Target, Polyisoprenoid-binding protein from Moraxellaceae (possibly one domain of it): MLNLNGSKGALTVLSLVAVLATTSASAAPIDSAKSTVSATGKQLGVPVTGQFKKITGDVTFNPAQLAQSTAKVEIDVASYDMGMADYNKNVTGPEWFDAAKFPKASFVSTGIKAAGAGFTVTGKFTLKGRVQNVSFPVSVKTEGANQVFDGVLQVKRTAFGVGSGDWADTSVVADDVTIKFHIVAPAKK
Starting binder, a nanobody: QVQLVESGGGSVQAGGSLRLSCAASGNVSSLLVMGWFRQGPGKEREGVASILIKTGKTYYTDSVKGRFTISQDNAKNTIYLQMNSLKPEDTAMYFCAGVVFFISDFLDPDEYEYWGRGTQVTVSS

Predicted structure:
Amino acid sequence: MLNLNGSKGALTVLSLVAVLATTSASAAPIDSAKSTVSATGKQLGVPVTGQFKKITGDVTFNPAQLAQSTAKVEIDVASYDMGMADYNKNVTGPEWFDAAKFPKASFVSTGIKAAGAGFTVTGKFTLKGRVQNVSFPVSVKTEGANQVFDGVLQVKRTAFGVGSGDWADTSVVADDVTIKFHIVAPAKK
Amino acid sequence: QVQLVESGGGSVQAGGSLRLSCAASGNVSSLLVMGWFRQGPGKEREGVASILIKTGKTYYTDSVKGRFTISQDNAKNTIYLQMNSLKPEDTAMYFCAGVVFFISDFLDPDEYEYWGRGTQVTVSS
């Protein structure tokens, strides 16, 4: 009835140790308090930098599945801070950001590709009601429960109509603006 | 920091001329816009003329167009106001002002950061 020695062939039962961690990169909200976006332009060759204080959005990043990875970033333009109230007032005014009419700037990714040790991110950057396609390198690292995205993006301010009238003269205020970002989002979801 | 020092004020008969000078010192390479402002007796300070330093473009209040000319000597970090066909209503303390950032109204005194002490212009009738 019970033949324990003859049942050795029943050890075809596989003990599954499923160590499959399902790492699904779902949309994770940007941590506004830990994230920074700064812009540096040049005025008569002198760097002038401000920082956007209110940054929101969602990031889905899976390096094993870049085709499903996305980034959506939104910036409150009126949160731009140069450390001086009169400067903040002027740069958010109609000739520059025109924050009253265009309160948000945004970036929406359209593609993410591996590029050496990092990634190239492509997408649509909207500022002052104008859209430009942009492509820029991003480095990504894990810090505890967070993913951290660092990069530098160059844009032409005149392509967005930023600095109009007499300020459209690029010999006074350079056309190139360097955007540096540090975006923190939870690594889960 | 920028310091501004005006000179060239004085008294003159109506129809006469004066030339004001404003010498800038300190961090003058950062100056984007300089201008002349005036405050008459019992009046608010008002813009007279201004100049965008890099391009030389000028702006004038309507009441001085054709009579006053703003100019610059960048080698001396100095702007000038040539005032011709002076009228008694041009009597005021004239101030030099400067700013190191973008502005939208070149004749609005509230947009300027650095100010001289002023020089008196008196036009007798």

Residues are numbered sequentially along each chain shown, not by an antibody scheme. Structures and outcomes alike are computed, not measured: plausible predictions that no experiment has checked.

The target's site combines strands (Q43, V46, V48), helices (D86, Y87, N90, V91, D166, W167) and loops (L44, M82, E95, W96, D169, S171, V172). It offers greasy and aromatic surface, with acidic D166 and polar N90 alongside. The binder meets it with its three variable loops, CDR1, CDR2 and CDR3. Each candidate below is compared with the template, the best design so far, which at first is the starting binder.

Q: The first candidate carries L31I in CDR1 and F101N in CDR3. L31 only grazes the target's L44, while F101 lies against its M82, Y87 and N90. What happens?

A: Predicted affinity is far lower, and the template stays. The model cannot place either new side chain reliably. One likely factor is that asparagine gives up the greasy ring of F101, though L31I changes too.

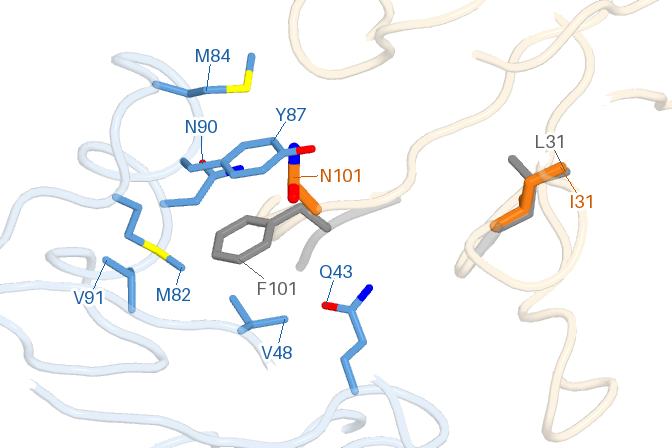
L31I and F101N laid onto the earlier pose, near the target's Q43, M82, Y87 and N90; old side chains are gray, new ones orange and target residues blue. Only one of the repeated predictions is pictured each time, with dashes for its possible hydrogen bonds; the description keeps to bonds found in a majority of the models.

Q: Next come L32F in CDR1 and K54Q in CDR2. L32 sits against the target's Q43, L44 and W167; K54 reaches L44, S171 and V172. Does a larger ring at 32 help?

A: This candidate underperforms in silico, so the template is kept. F32 adds contacts with the target's V172 and V173, but Q54 loses S171 and the binder's F102 loses V173. More contact at one position does not secure a gain, and the pair cannot be separated.

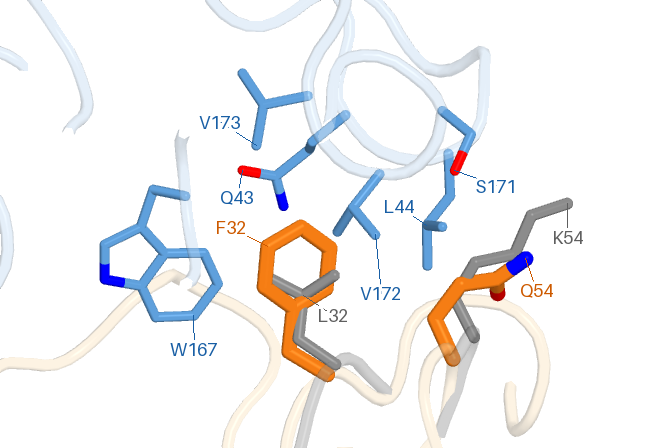
L32F and K54Q near the target's L44, W167, S171 and V172.

Q: Four replacements arrive together: L32Y (CDR1), L52I and Y59H (CDR2), and I103Y (CDR3). L32 touches the target's Q43, L44 and W167; L52 rests on W167; Y59 hydrogen-bonds to D166; and I103 bonds to W167 through its backbone. What is the result?

A: Predicted binding is far weaker, and the template is unchanged. None of the four new residues has a dependable modelled position, so the contacts do not show which one does the harm.

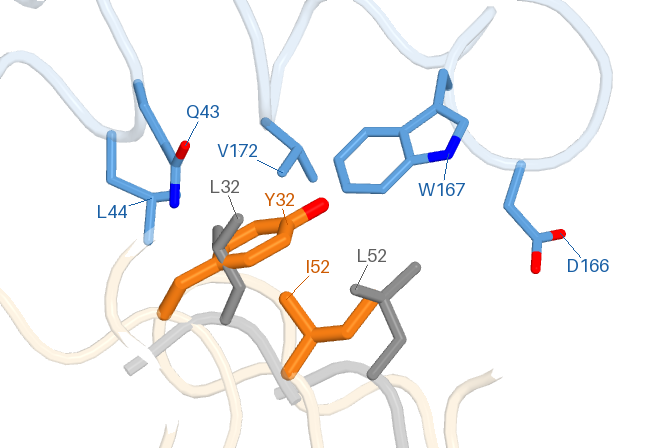
L32Y and L52I near the target's Q43, L44, D166 and W167.

Q: Now consider S29Y and L31S in CDR1, K54Q in CDR2 and F101Q in CDR3. S29 and L31 brush the target's L44, K54 touches L44, S171 and V172, and F101 covers M82, Y87 and N90. How does the candidate fare?

A: There is a large predicted loss; the template stands. The new contacts cannot be read with confidence. Glutamine at 101 swaps an aromatic ring for a polar chain, which probably suits this patch less well, but three other changes share the result.

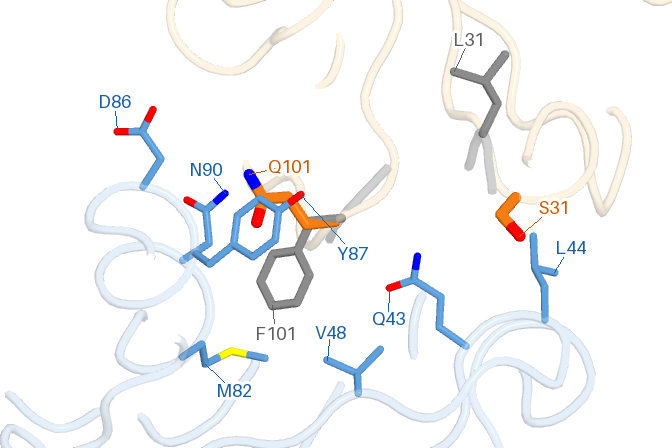
L31S and F101Q laid onto the earlier pose, near the target's L44, M82, Y87 and N90.

Q: Within CDR3, F102V and S104H are paired. F102 lies against the target's Q43, W96, W167 and V173, and its backbone bonds to N90. S104 has only slight contact with E95. Is the smaller residue at 102 tolerated?

A: Not in this pairing: the candidate falls far behind the template, which remains in place. Neither replacement is placed reliably, so the contacts leave the cause open.

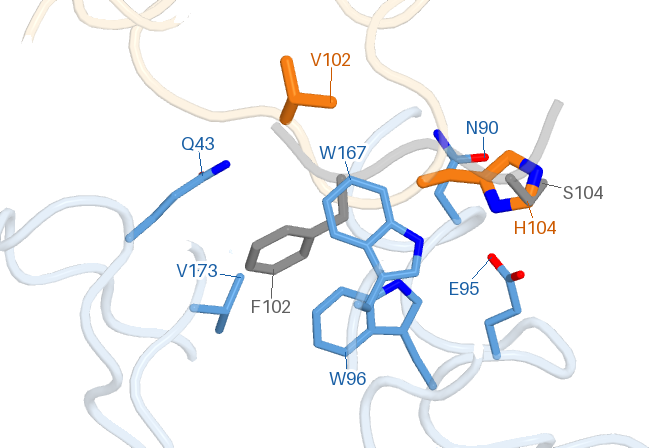
F102V and S104H near the target's N90, E95, W96 and W167.

Q: What about Y59K in CDR2 with F106M in CDR3? Y59 hydrogen-bonds to the target's D166, and F106 rests on W167.

A: Predicted affinity is lower, and the template holds. A lysine could in principle pair with the acidic D166, but neither new side chain is modelled confidently. Which replacement costs more is unresolved.

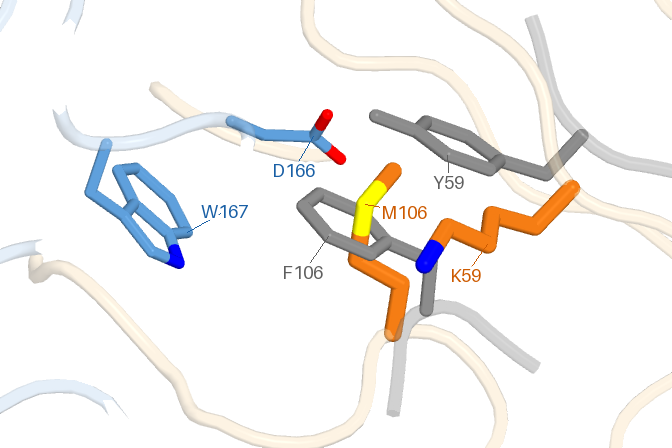
Y59K and F106M near the target's D166 and W167.

Q: L32F returns, this time with E111D in CDR3. L32 contacts the target's Q43, L44 and W167; E111 hydrogen-bonds to N90. Does the new partner change matters?

A: The candidate does far worse than the template, which is retained. No trustworthy contacts can be listed for either residue. Aspartate keeps the charge but is shorter, so it may reach N90 less well; F32 could equally be involved.

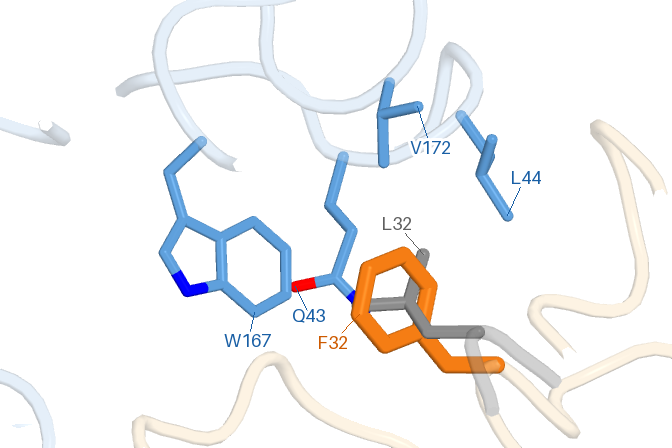
L32F near the target's Q43, L44, W167 and V172.

Q: Another candidate joins L52M in CDR2 to F102P in CDR3. L52 sits on the target's W167. F102 covers Q43, W96, W167 and V173, with a backbone bond to N90. What does the exchange do?

A: It outperforms the template in silico and becomes the new one. M52 stays on W167. P102 keeps the backbone bond to N90 and its contact with W96 and W167, but gives up Q43 and V173. Elsewhere, the binder's Y59 now also rests on D166 and F101 reaches D86, while F101 loses M82 and E113 loses Y87. These mixed contacts do not explain the gain, nor divide it between the two.

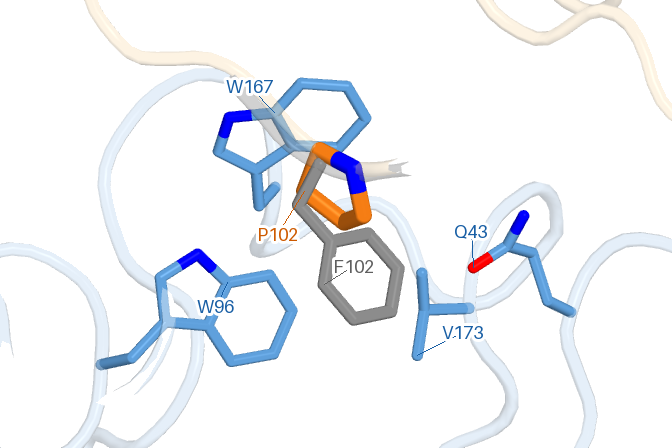
F102P near the target's Q43, W96, W167 and V173.

Q: From this template, L32Y (CDR1) is combined with P102Y (CDR3). L32 touches the target's Q43, L44 and W167; P102 touches W96 and W167 and bonds to N90 through its backbone. Do two tyrosines serve?

A: No; predicted binding is much weaker and the template stays. Neither tyrosine has a reliable position. Both are bulkier than what they replace, so crowding is possible but unproven.

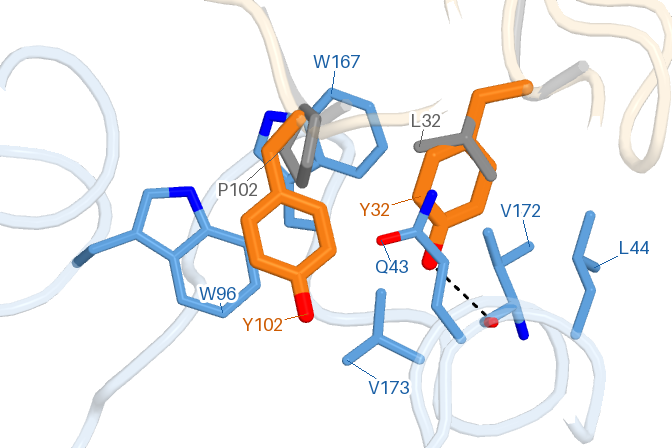
L32Y and P102Y near the target's Q43, L44, W96 and W167.

Q: Four replacements follow: L31N (CDR1), Y59W (CDR2), P102T and F106W (CDR3). L31 skims the target's L44, Y59 bonds to and rests on D166, P102 holds N90, W96 and W167, and F106 lies against D166 and W167. What is predicted?

A: A large loss, leaving the template as it was. The model offers no dependable contacts for the new residues, and with four changes at once no single culprit emerges.

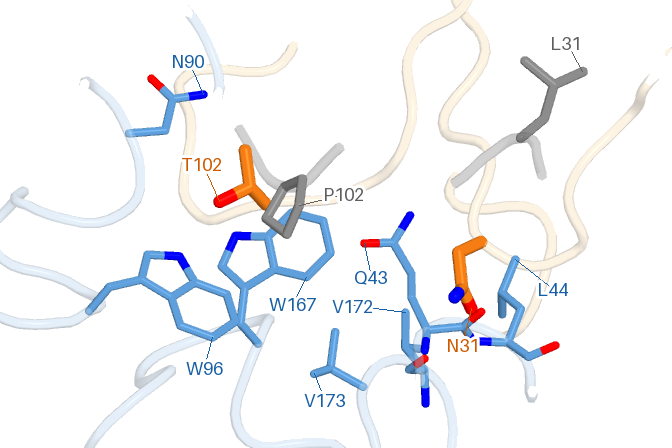
L31N and P102T laid onto the earlier pose, near the target's L44, N90, W96 and W167.

Q: T55Q in CDR2 is tried with F101L in CDR3. T55 lightly meets the target's D169, S171 and V172; F101 covers D86, Y87 and N90. Can leucine stand in for phenylalanine?

A: The candidate is predicted to bind less well, so the template is kept. Q55 gains a firmer contact with V172, but L101 retains only Y87. Leucine is greasy yet smaller and not aromatic, which may explain the reduced cover. The binder's K54 also loses S171 and Y59 no longer rests on D166, while V33 gains W167.

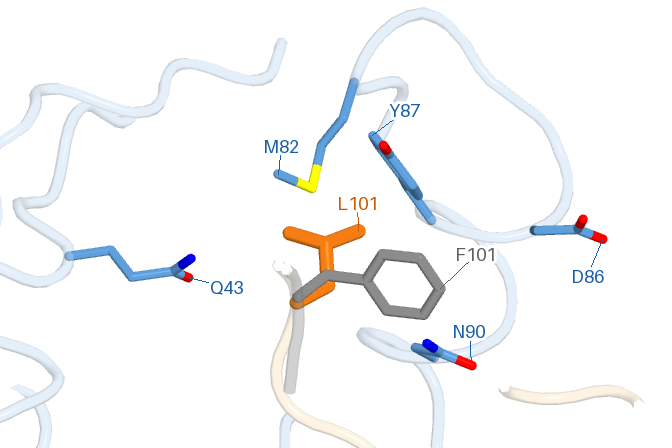
F101L near the target's M82, D86, Y87 and N90.

Q: Two CDR3 neighbours change: P102L and I103Y. P102 touches the target's W96 and W167 and bonds to N90 by its backbone; I103 makes a backbone bond to W167. Does added bulk pay?

A: Predicted affinity drops sharply, and the template survives. Neither new residue can be placed with confidence. Larger side chains may fit poorly here, though the data cannot say which one matters.

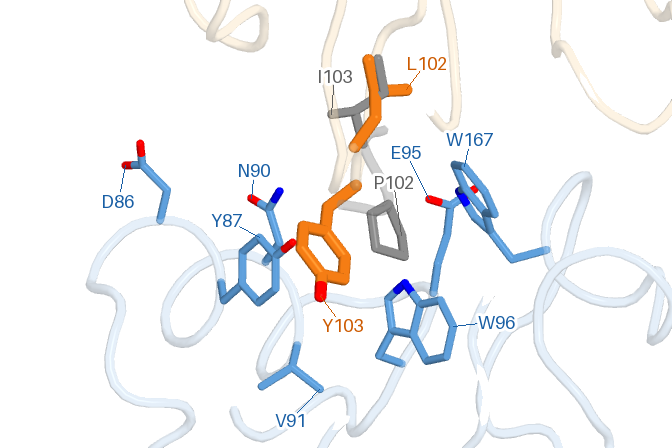
P102L and I103Y laid onto the earlier pose, near the target's N90, E95, W96 and W167.

Q: S30T in CDR1 and T55P in CDR2 alter the edge of the interface. S30 makes faint contact with the target's Q43 and L44, T55 with D169, S171 and V172. How much changes?

A: Practically nothing: predicted binding is level, and the template is not replaced. T30 has no lasting target contact, and P55 keeps only a light touch on D169 and V172. The binder's V33 gains W167. Both original residues contribute little contact, which fits the flat result.

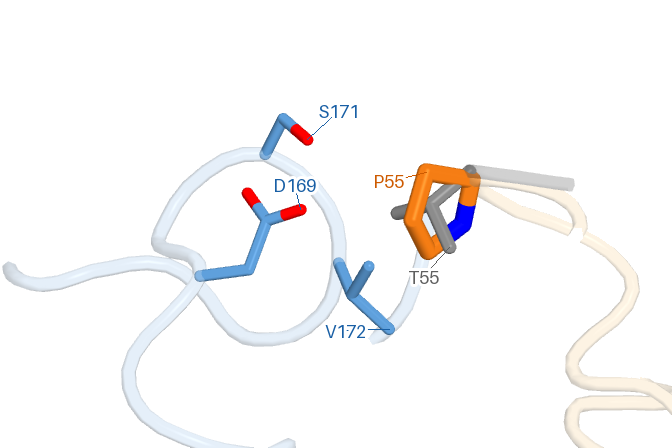
T55P near the target's D169, S171 and V172.

Q: The next candidate has L31T (CDR1), Y59K (CDR2), I103P and E113D (CDR3). L31 grazes the target's L44, Y59 bonds to and rests on D166, I103 makes a backbone bond to W167, and E113 has no steady contact. What follows?

A: A predicted gain, and a new template. T31 still grazes L44, K59 forms a salt bridge with D166, P103 rests on W167, and D113 lightly meets Y87. The binder's F101 regains M82 but loses D86. Opposite charges at K59 and D166 plausibly help, though the gain belongs to the group of four.

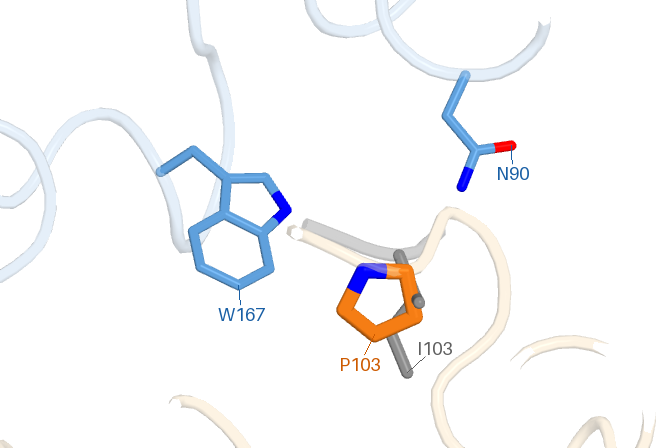
I103P near the target's N90 and W167.

Q: I53P in CDR2 comes with E111Q in CDR3. I53 has no steady target contact; E111 hydrogen-bonds to the target's N90. Does removing the charge at 111 matter?

A: The pair is predicted to bind more strongly and takes over as the template. P53 still makes no steady contact, and Q111 keeps the bond to N90, so a neutral side chain can do that job. The binder's D113 now hydrogen-bonds to Y87. The gain cannot be assigned to either replacement.

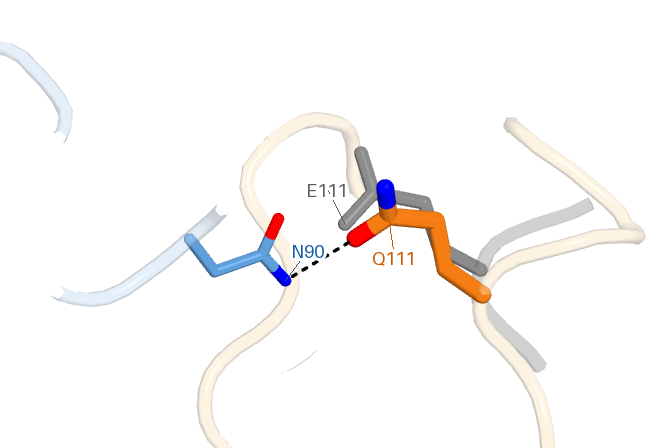
E111Q near the target's N90.

Q: K57R and K59Y in CDR2 are joined by P103D and D113N in CDR3. Both lysines form salt bridges with the target's D166, P103 rests on W167, and D113 bonds to Y87. Is the interface preserved?

A: No. Predicted affinity is far lower, the pose shifts, and the template stays. R57 keeps its salt bridge and Y59 a hydrogen bond to D166. D103 moves against P94 and E95, bonding to E95's backbone, while N113 meets D86 and N90. The binder's K54 loses S171 and V172, and P102 its bond to N90, despite new contacts from V33, V100 and F101. Placing D103's negative charge near acidic E95 is a likely penalty, though not an isolated one.

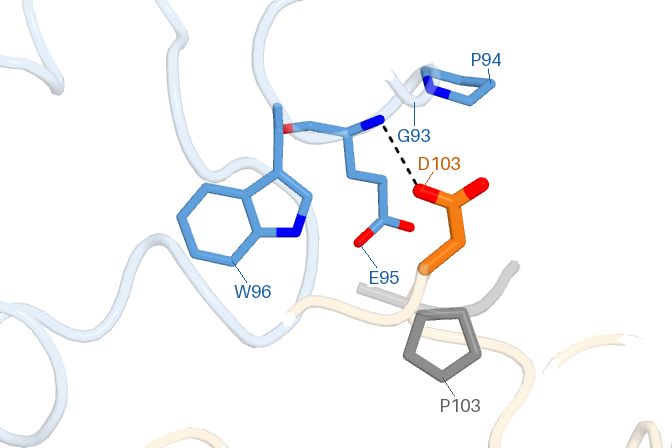
P103D in its new pose, with the old binder laid on, near the target's P94, E95 and W96.

Q: Finally, M52L in CDR2 accompanies V100I in CDR3. M52 lies against the target's D166, W167 and V172; V100 makes a backbone bond to Q43. Is leucine as good at 52?

A: The candidate underperforms in silico, and the template remains. L52 loses D166 but keeps W167 and V172. I100 keeps the backbone bond and adds Y87. Leucine's shorter reach may matter, but V100I is not ruled out.

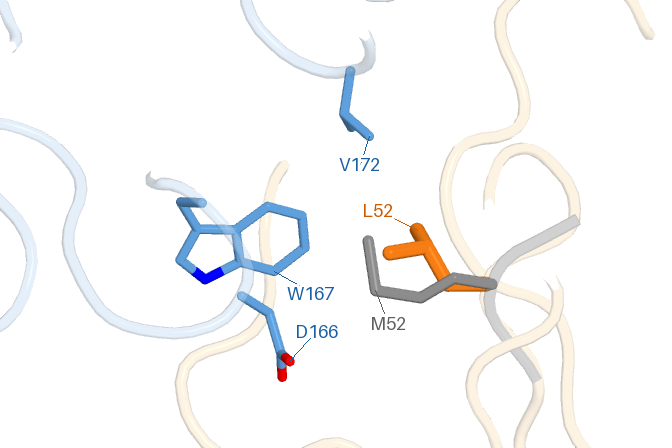
M52L near the target's D166, W167 and V172.

The best design is therefore the template carrying L31T, L52M, I53P, Y59K, F102P, I103P, E111Q and E113D, with predicted binding far stronger than the start:
Final binder: QVQLVESGGGSVQAGGSLRLSCAASGNVSSTLVMGWFRQGPGKEREGVASIMPKTGKTKYTDSVKGRFTISQDNAKNTIYLQMNSLKPEDTAMYFCAGVVFPPSDFLDPDQYDYWGRGTQVTVSS

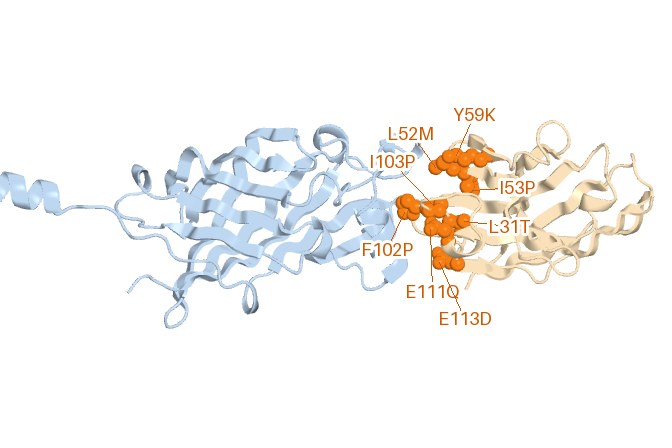
The whole final complex, target pale blue and binder pale orange, with the side chains that differ from the start as orange spheres.

Q: What does this target want from a binder?

A: The predictions favor a greasy CDR3 centre. F101 covers the target's M82, Y87 and N90, and every candidate replacing it, with asparagine, glutamine or leucine, does worse, always alongside other changes. P102 and P103 sit by W96 and W167; bulkier residues at either position appear only in losing candidates, as does aspartate at 103. F106 adds an aromatic face on D166 and W167, and neither methionine nor tryptophan improves on it in the combinations tried.

In CDR1, L32 suits Q43 and L44; phenylalanine and tyrosine there appear only in losing candidates. In CDR2, methionine at 52 is in the better design both times it is weighed against leucine, though never alone. Positive charge at 57 and 59 suits acidic D166, but K59 also features in one losing candidate, so its benefit depends on company or remains uncertain. At 111 and 113, glutamine and aspartate can bond to N90 and Y87.

What to avoid, with the same caution, is polar replacement of F101, added bulk at 102 and 103, and negative charge near E95. Position 55 seems forgiving with proline, while glutamine there has been tried only beside F101L, in a weaker candidate.